Reading a nanobody interface, substitution by substitution

The starting design was a 112-residue nanobody that lay against its target, a molybdopterin synthase sulfur carrier subunit from Bacteroidota, using its framework as well as its three CDR loops. Every structure and outcome here was computed, and none was measured.

Target sequence: MPTLIIPTPLRKFTDSQGTFSAPADTVKSLLASLAEAHPGLKPHLFEDSGALRSFIRVYVGDEDIHALQGEDTPLDGRDDVSIIPAIAGGVGRSIL

Starting nanobody: EVQLVESGGGLVQAGGSLRLSCVASGIMMKKEDNAWYRQPPGNERDWVATIHPMNRVVADSVKGRFTVSRDNAKNTLYLQMNSLEPEDTATYYCWDPFGPIWGQGTLVTVSS

In silico complex, binder last:
Amino acid sequence: MPTLIIPTPLRKFTDSQGTFSAPADTVKSLLASLAEAHPGLKPHLFEDSGALRSFIRVYVGDEDIHALQGEDTPLDGRDDVSIIPAIAGGVGRSIL
Amino acid sequence: EVQLVESGGGLVQAGGSLRLSCVASGIMMKKEDNAWYRQPPGNERDWVATIHPMNRVVADSVKGRFTVSRDNAKNTLYLQMNSLEPEDTATYYCWDPFGPIWGQGTLVTVSS
Repeated sequence: MPTLIIPTPLRKFTDSQGTFSAPADTVKSLLASLAEAHPGLKPHLFEDSGALRSFIRVYVGDEDIHALQGEDTPLDGRDDVSIIPAIAGGVGRSIL
Repeated sequence: EVQLVESGGGLVQAGGSLRLSCVASGIMMKKEDNAWYRQPPGNERDWVATIHPMNRVVADSVKGRFTVSRDNAKNTLYLQMNSLEPEDTATYYCWDPFGPIWGQGTLVTVSS
């Protein structure tokens, strides 16, 4: 199962857990599983439309998914996925 | 009292290198994520690099040029900046999730 690394400021929404693992074949399905398991994260990660917030970056290993296939980026069980608050302002400031 | 203090900024020619340091006091840097952010003049404070025990990542704009590291024995976060470009001109801030807290920043100016 791929492993999602949760940044420390968001761990108040994940019962203090620093990682999350679930069966997922894409970044989108992993993020959806995270939000289902921890609904308090939803407004910090997603717009009302369901799109990922613009100040959130997602990395698979050392690659930004924008340089890959976006949320459709395929995952395998060895992948580490990082959530990064990329702008320290607005909603991102509330996280940081 | 908890404090982060950045140092190592200055004026450097394009193509040059700098190493930034961030020393923490009142807390220990361990088992947590630490980050560097930067604020170019007139712009928002943007993410540069994050180090976590399981991973470290840098922004695409600095990939291959910047390296983040941490020395837990010295309670210090580092940013090695190579092949500096004028667009790297910014105040660089250290961040720790305790609090959370920010340092006061260190200015890097890259001249052409």

Numbering runs sequentially along each chain, without an antibody scheme. CDR1 met the target's helical T8 and R11, CDR2 covered strand residues I5, Y59, S82 and I84, and CDR3 touched T8, P9 and L96. The nanobody's framework residues Y37, R45 and W47 hydrogen-bonded to the target backbone between P85 and A88. Each candidate was built on the best design so far, the template, and compared with it.

The first candidate combined D33Y and W95R. In CDR1, D33 had hydrogen-bonded to the target's T8, including its backbone, while W95 in CDR3 packed against target P9 and L96. The binder's predicted hold was far weaker, and no reliable pose emerged. Losing a compact hydrogen-bond acceptor or charging a greasy contact could each explain that.

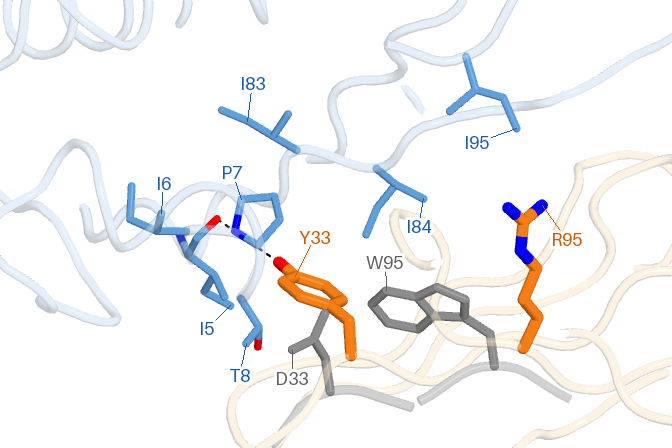
D33Y and W95R near target P7, T8 and I84, with old side chains gray, new ones orange and target residues blue. Throughout, dashed lines are the polar contacts of just the one model drawn; the description keeps to bonds found in a majority of the models.

Next, D33I came with N55K, which replaced a CDR2 hydrogen bond partner of the target's S82. The pair was predicted to hinder binding severely, leaving the pose uncertain. Isoleucine's side chain cannot make aspartate's hydrogen bonds, and lysine may be too long for asparagine's job.

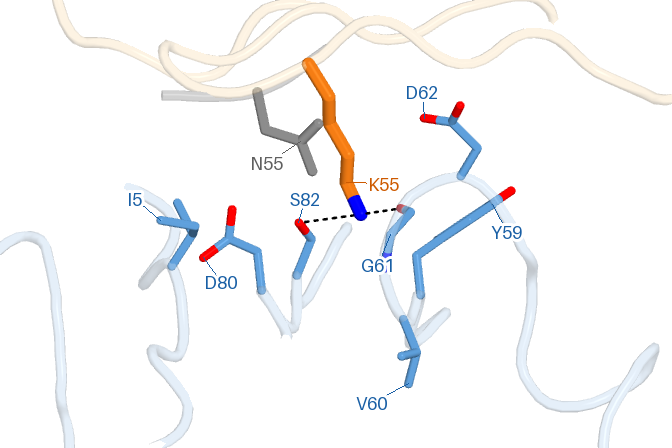
N55K near target I5, Y59 and S82.

D33L was paired with H52F. The CDR2 histidine had rested on the target's I5 and hydrogen-bonded to its R11. Predicted affinity fell sharply, with no dependable placement. Both new side chains were nonpolar, so lost hydrogen bonding was a plausible cause.

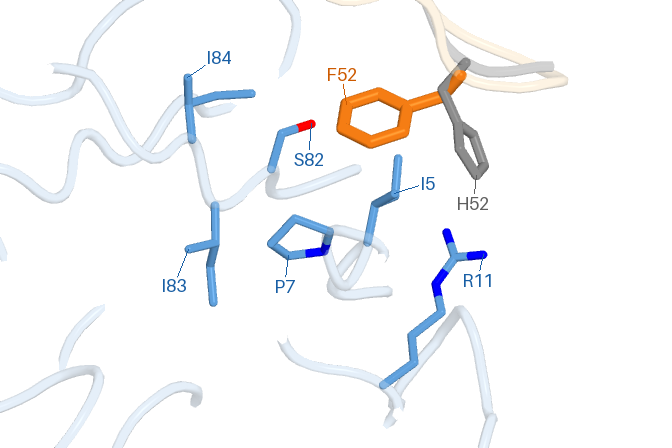
H52F near target I5, R11 and I84.

T50A and P100V changed a CDR2 contact with the target's I84 and a CDR3 contact with its L96. The computed effect was strongly detrimental, and the binder found no convincing position. Alanine offers less packing surface, and replacing proline may have loosened the loop.

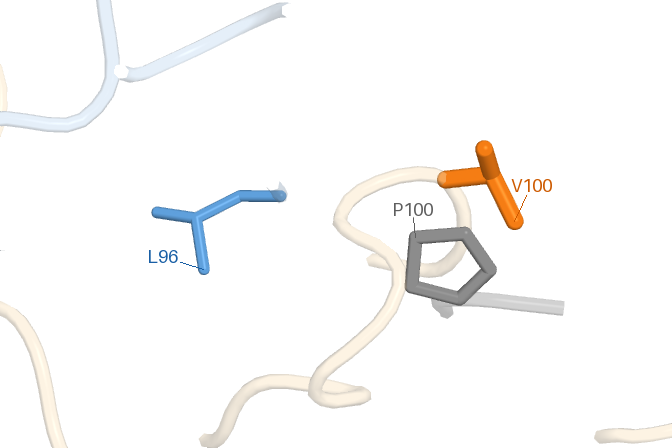
P100V beside target L96, with the variant laid onto the template's pose.

E32S and T50S shortened two side chains: E32 in CDR1, which bonded to target T8 and formed a salt bridge with R11, and T50, over target I84. The modelled grip was much weaker and the pose unresolved. Serine lacks both glutamate's charge and threonine's methyl group, and either loss could have mattered.

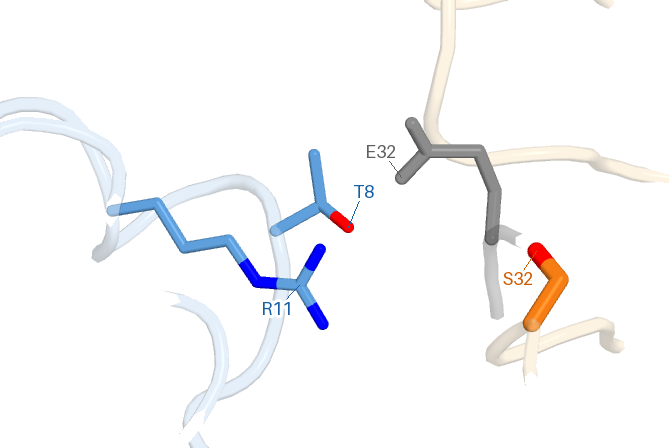
E32S near target T8 and R11.

D33E lengthened the acid at the target's T8, while A59I enlarged a CDR2 residue that only grazed target Y59. Together they were predicted to help binding, and this candidate became the template. E33 kept the hydrogen bonds to T8, and the binder's I59 and W47 now packed against target R57. E32's bond to T8 and T50's packing on I84 faded. Keeping the carboxylate while adding nonpolar contact may explain the gain, though neither substitution was tested alone.

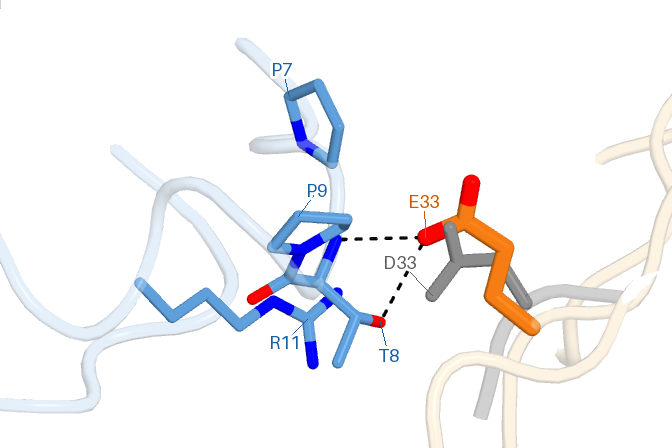
D33E near target P7, T8, P9 and R11.

E32D and P97A acted on either side of the target's T8, which E32 now brushed and P97 in CDR3 packed against. Predicted affinity fell. D32 made no lasting contact, while A97 still touched T8. A shorter reach or a less rigid CDR3 might have been responsible.

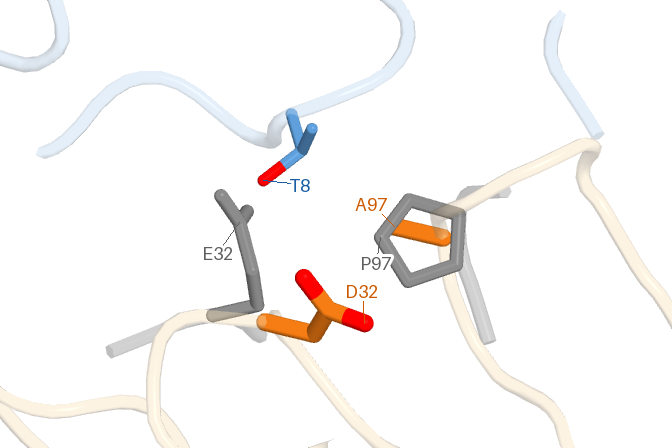
P97A and E32D around target T8.

E33A and H52Y replaced the binder's hydrogen-bonding acid at target T8 and its histidine on target I5. The predicted effect was very unfavorable, with no trustworthy pose. Alanine could not maintain those bonds, and tyrosine may have crowded the strand surface.

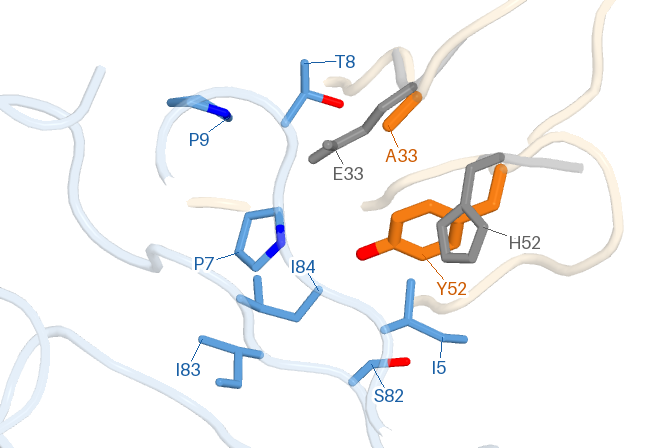
H52Y and E33A near target I5, T8 and I84, with the variant laid onto the template's pose.

H52Y was then combined with T50G, at a threonine by now only skimming the target's I84. The expected hold was far weaker, and the placement was again uncertain. Since E33 was intact, suspicion fell on the larger ring at 52 or on glycine's flexibility at 50.

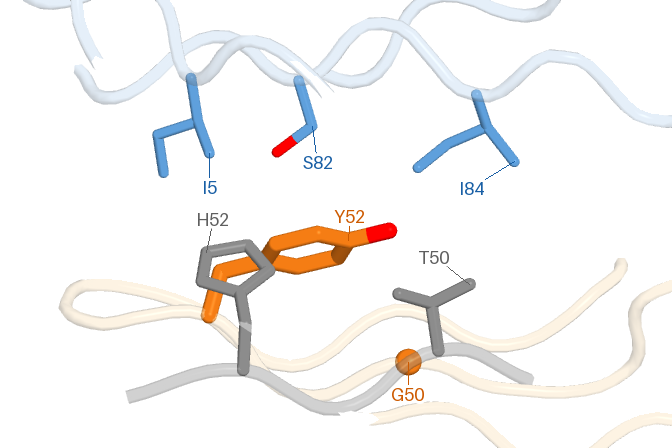
H52Y and T50G near target I5, S82 and I84.

V58Y and I59V changed neighbors in CDR2. V58 had hydrogen-bonded through its backbone to target Y59, and I59 had packed on target R57. The pair was predicted to help binding and was carried forward as the new template. Y58 kept the backbone bond, while V59 only grazed target Y59. Packing was lost between the binder's W47, M54 and V57 and the target's R57, I5 and I84, respectively. These contacts did not explain the improvement.

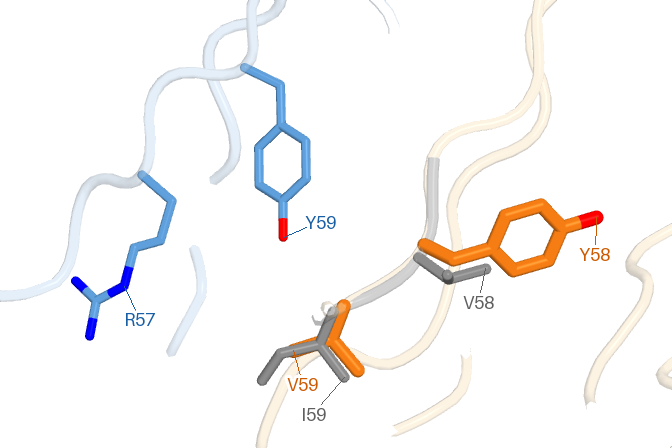
V58Y and I59V near target R57 and Y59.

E33D restored the original acid at target T8, and Y58F removed the hydroxyl from the residue whose backbone bonded to target Y59. Computed affinity dropped. Both positions kept their hydrogen bonds, and D33 added packing on T8, so the contacts offered no clear reason.

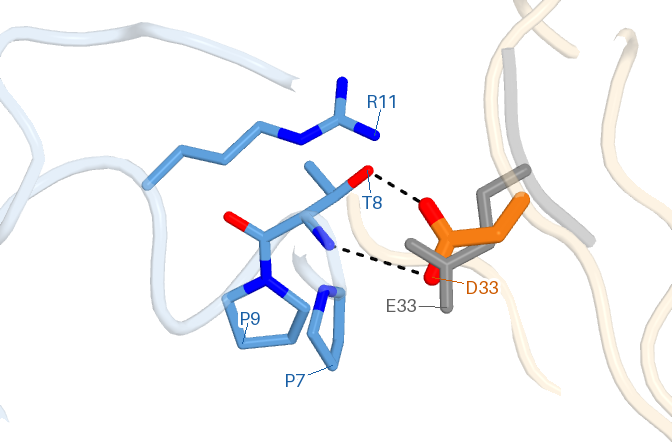
E33D near target P7, T8, P9 and R11.

V57S and V59A trimmed the binder's valines around target Y59, the former packed against it and the latter in slight contact. The modelled effect was highly detrimental, with no credible pose. Stripping nonpolar cover from the tyrosine ring was a likely contributor.

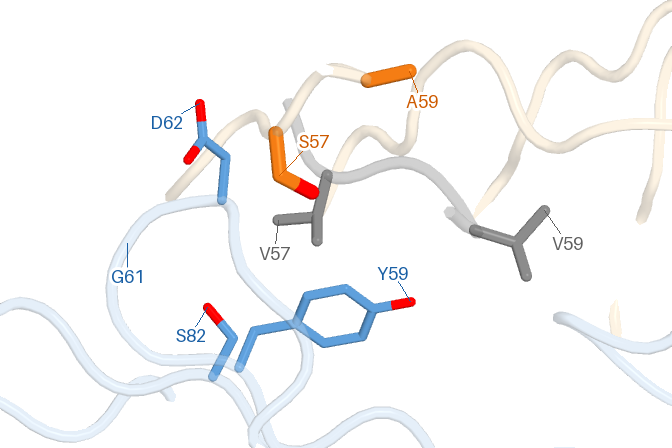
V57S and V59A near target Y59, G61 and D62.

E33N and P97S altered both the hydrogen bonding and the packing at the target's T8. The binder's predicted hold was much weaker, and it could not be placed reliably. Asparagine can still hydrogen-bond but lacks the charge, and serine gives up proline's rigid ring, so either might have been at fault.

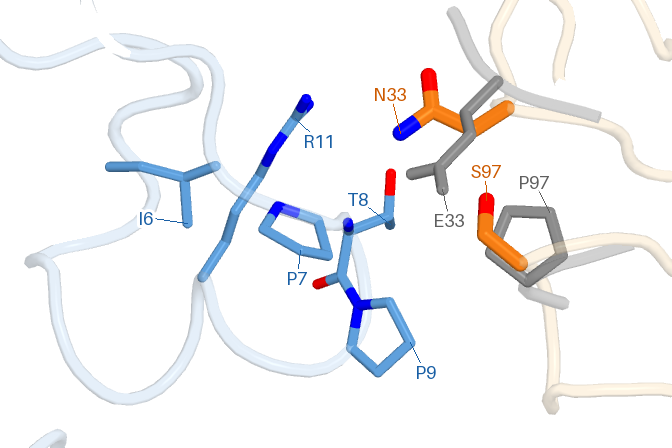
E33N and P97S near target T8, P9 and R11, with the variant laid onto the template's pose.

E33I and W95E replaced the acid at target T8 and the tryptophan over target P9 and L96. They were predicted to hinder binding greatly. I33 made no steady contact, and E95 reached P9 but not L96, which also lost the binder's Y37. The binder's H52 gained a bond to target S82, and its D60 no longer sat close to the like-charged target D64. That apparently could not offset a polar anchor and a hydrophobic patch being disrupted together.

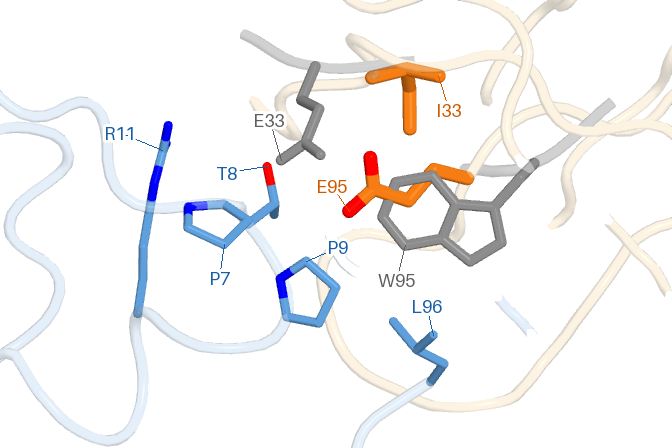
W95E and E33I near target T8, P9 and L96.

V59I and P97A changed the valine grazing target Y59 and the proline against target T8. Predicted affinity declined. I59 only brushed target R57 and Y59, A97 stayed on T8, and the binder's E33 and M54 gained packing on T8 and I5. Both candidates containing P97A lost ground while keeping its contact, hinting that proline mattered for loop shape.

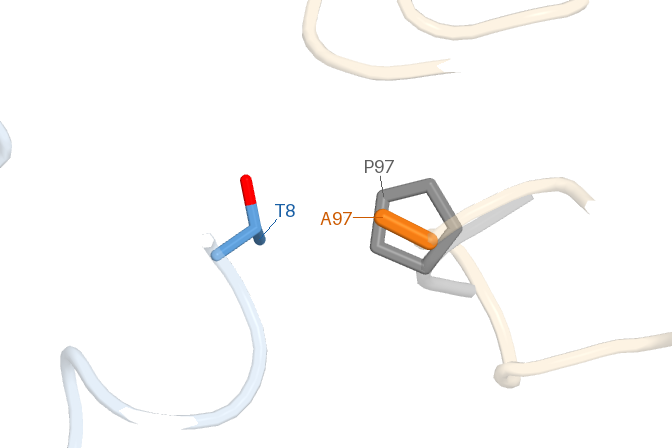
P97A beside target T8.

V57R and P100G replaced a valine packed on target Y59 and a proline now scarcely touching target L96. The computed effect was severely unfavorable, leaving the pose in doubt. Like serine earlier, arginine put a polar group at a nonpolar contact, while glycine may have made CDR3 too mobile.

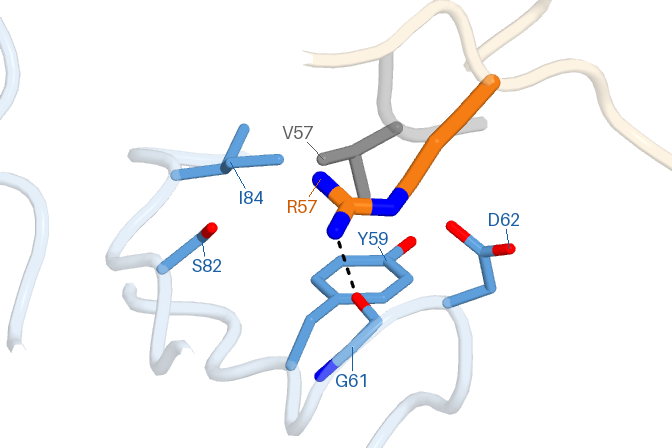
V57R near target Y59, D62 and I84.

Y58H and W95D changed the residue backbone-bonded to target Y59 and the tryptophan on target P9 and L96. The predicted hold was far weaker, and the binder shifted. H58 made backbone hydrogen bonds with target Y59 and D62, and D95 formed a salt bridge with target R93. The binder's E33 and N55 picked up target P7 and G61, but Y37 left L96. The new contacts probably could not replace the tryptophan's broad nonpolar face.

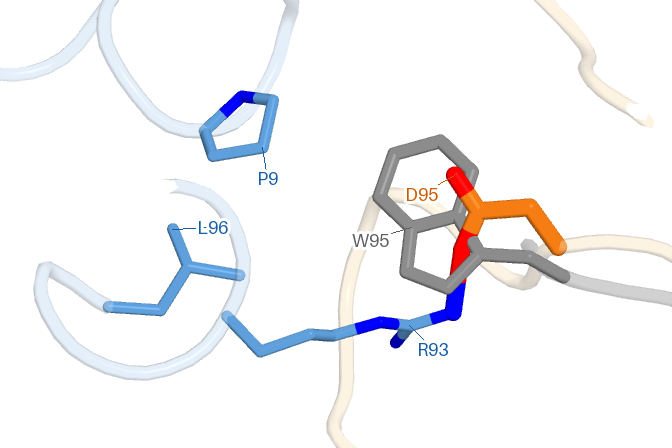
W95D near target P9, R93 and L96.

The best design overall was the V58Y and I59V candidate, which differed from the start by D33E, V58Y and A59V. It was predicted to bind far better than the starting nanobody, with a confidently modelled interface.

Final nanobody: EVQLVESGGGLVQAGGSLRLSCVASGIMMKKEENAWYRQPPGNERDWVATIHPMNRVYVDSVKGRFTVSRDNAKNTLYLQMNSLEPEDTATYYCWDPFGPIWGQGTLVTVSS

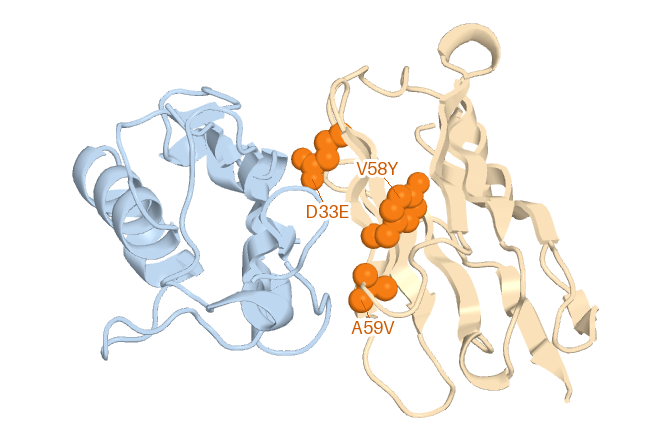
The final complex, with the target pale blue, the binder pale orange and side chains that differ from the start as orange spheres.

Because substitutions always came in pairs, preferences at single positions remain inferences. The predictions favor an acid at binder position 33 to hydrogen-bond with target T8, with glutamate in the best design, and E32 to pair with target R11. They favor tryptophan at 95 over target P9 and L96, and proline at 97 against T8. Along the target's strands, they favor histidine at 52 on I5 and a nonpolar valine at 57 on Y59, followed by the binder's Y58 and V59. Framework residues Y37, E44, R45, W47 and W102 held the target's I84 to A88 stretch and were never varied.

The predictions argue against removing the charge at 33, putting a charge at 95, making 57 polar, enlarging the ring at 52, shrinking T50 or replacing the CDR3 prolines. On this target, extra contacts alone did not guarantee better predicted binding.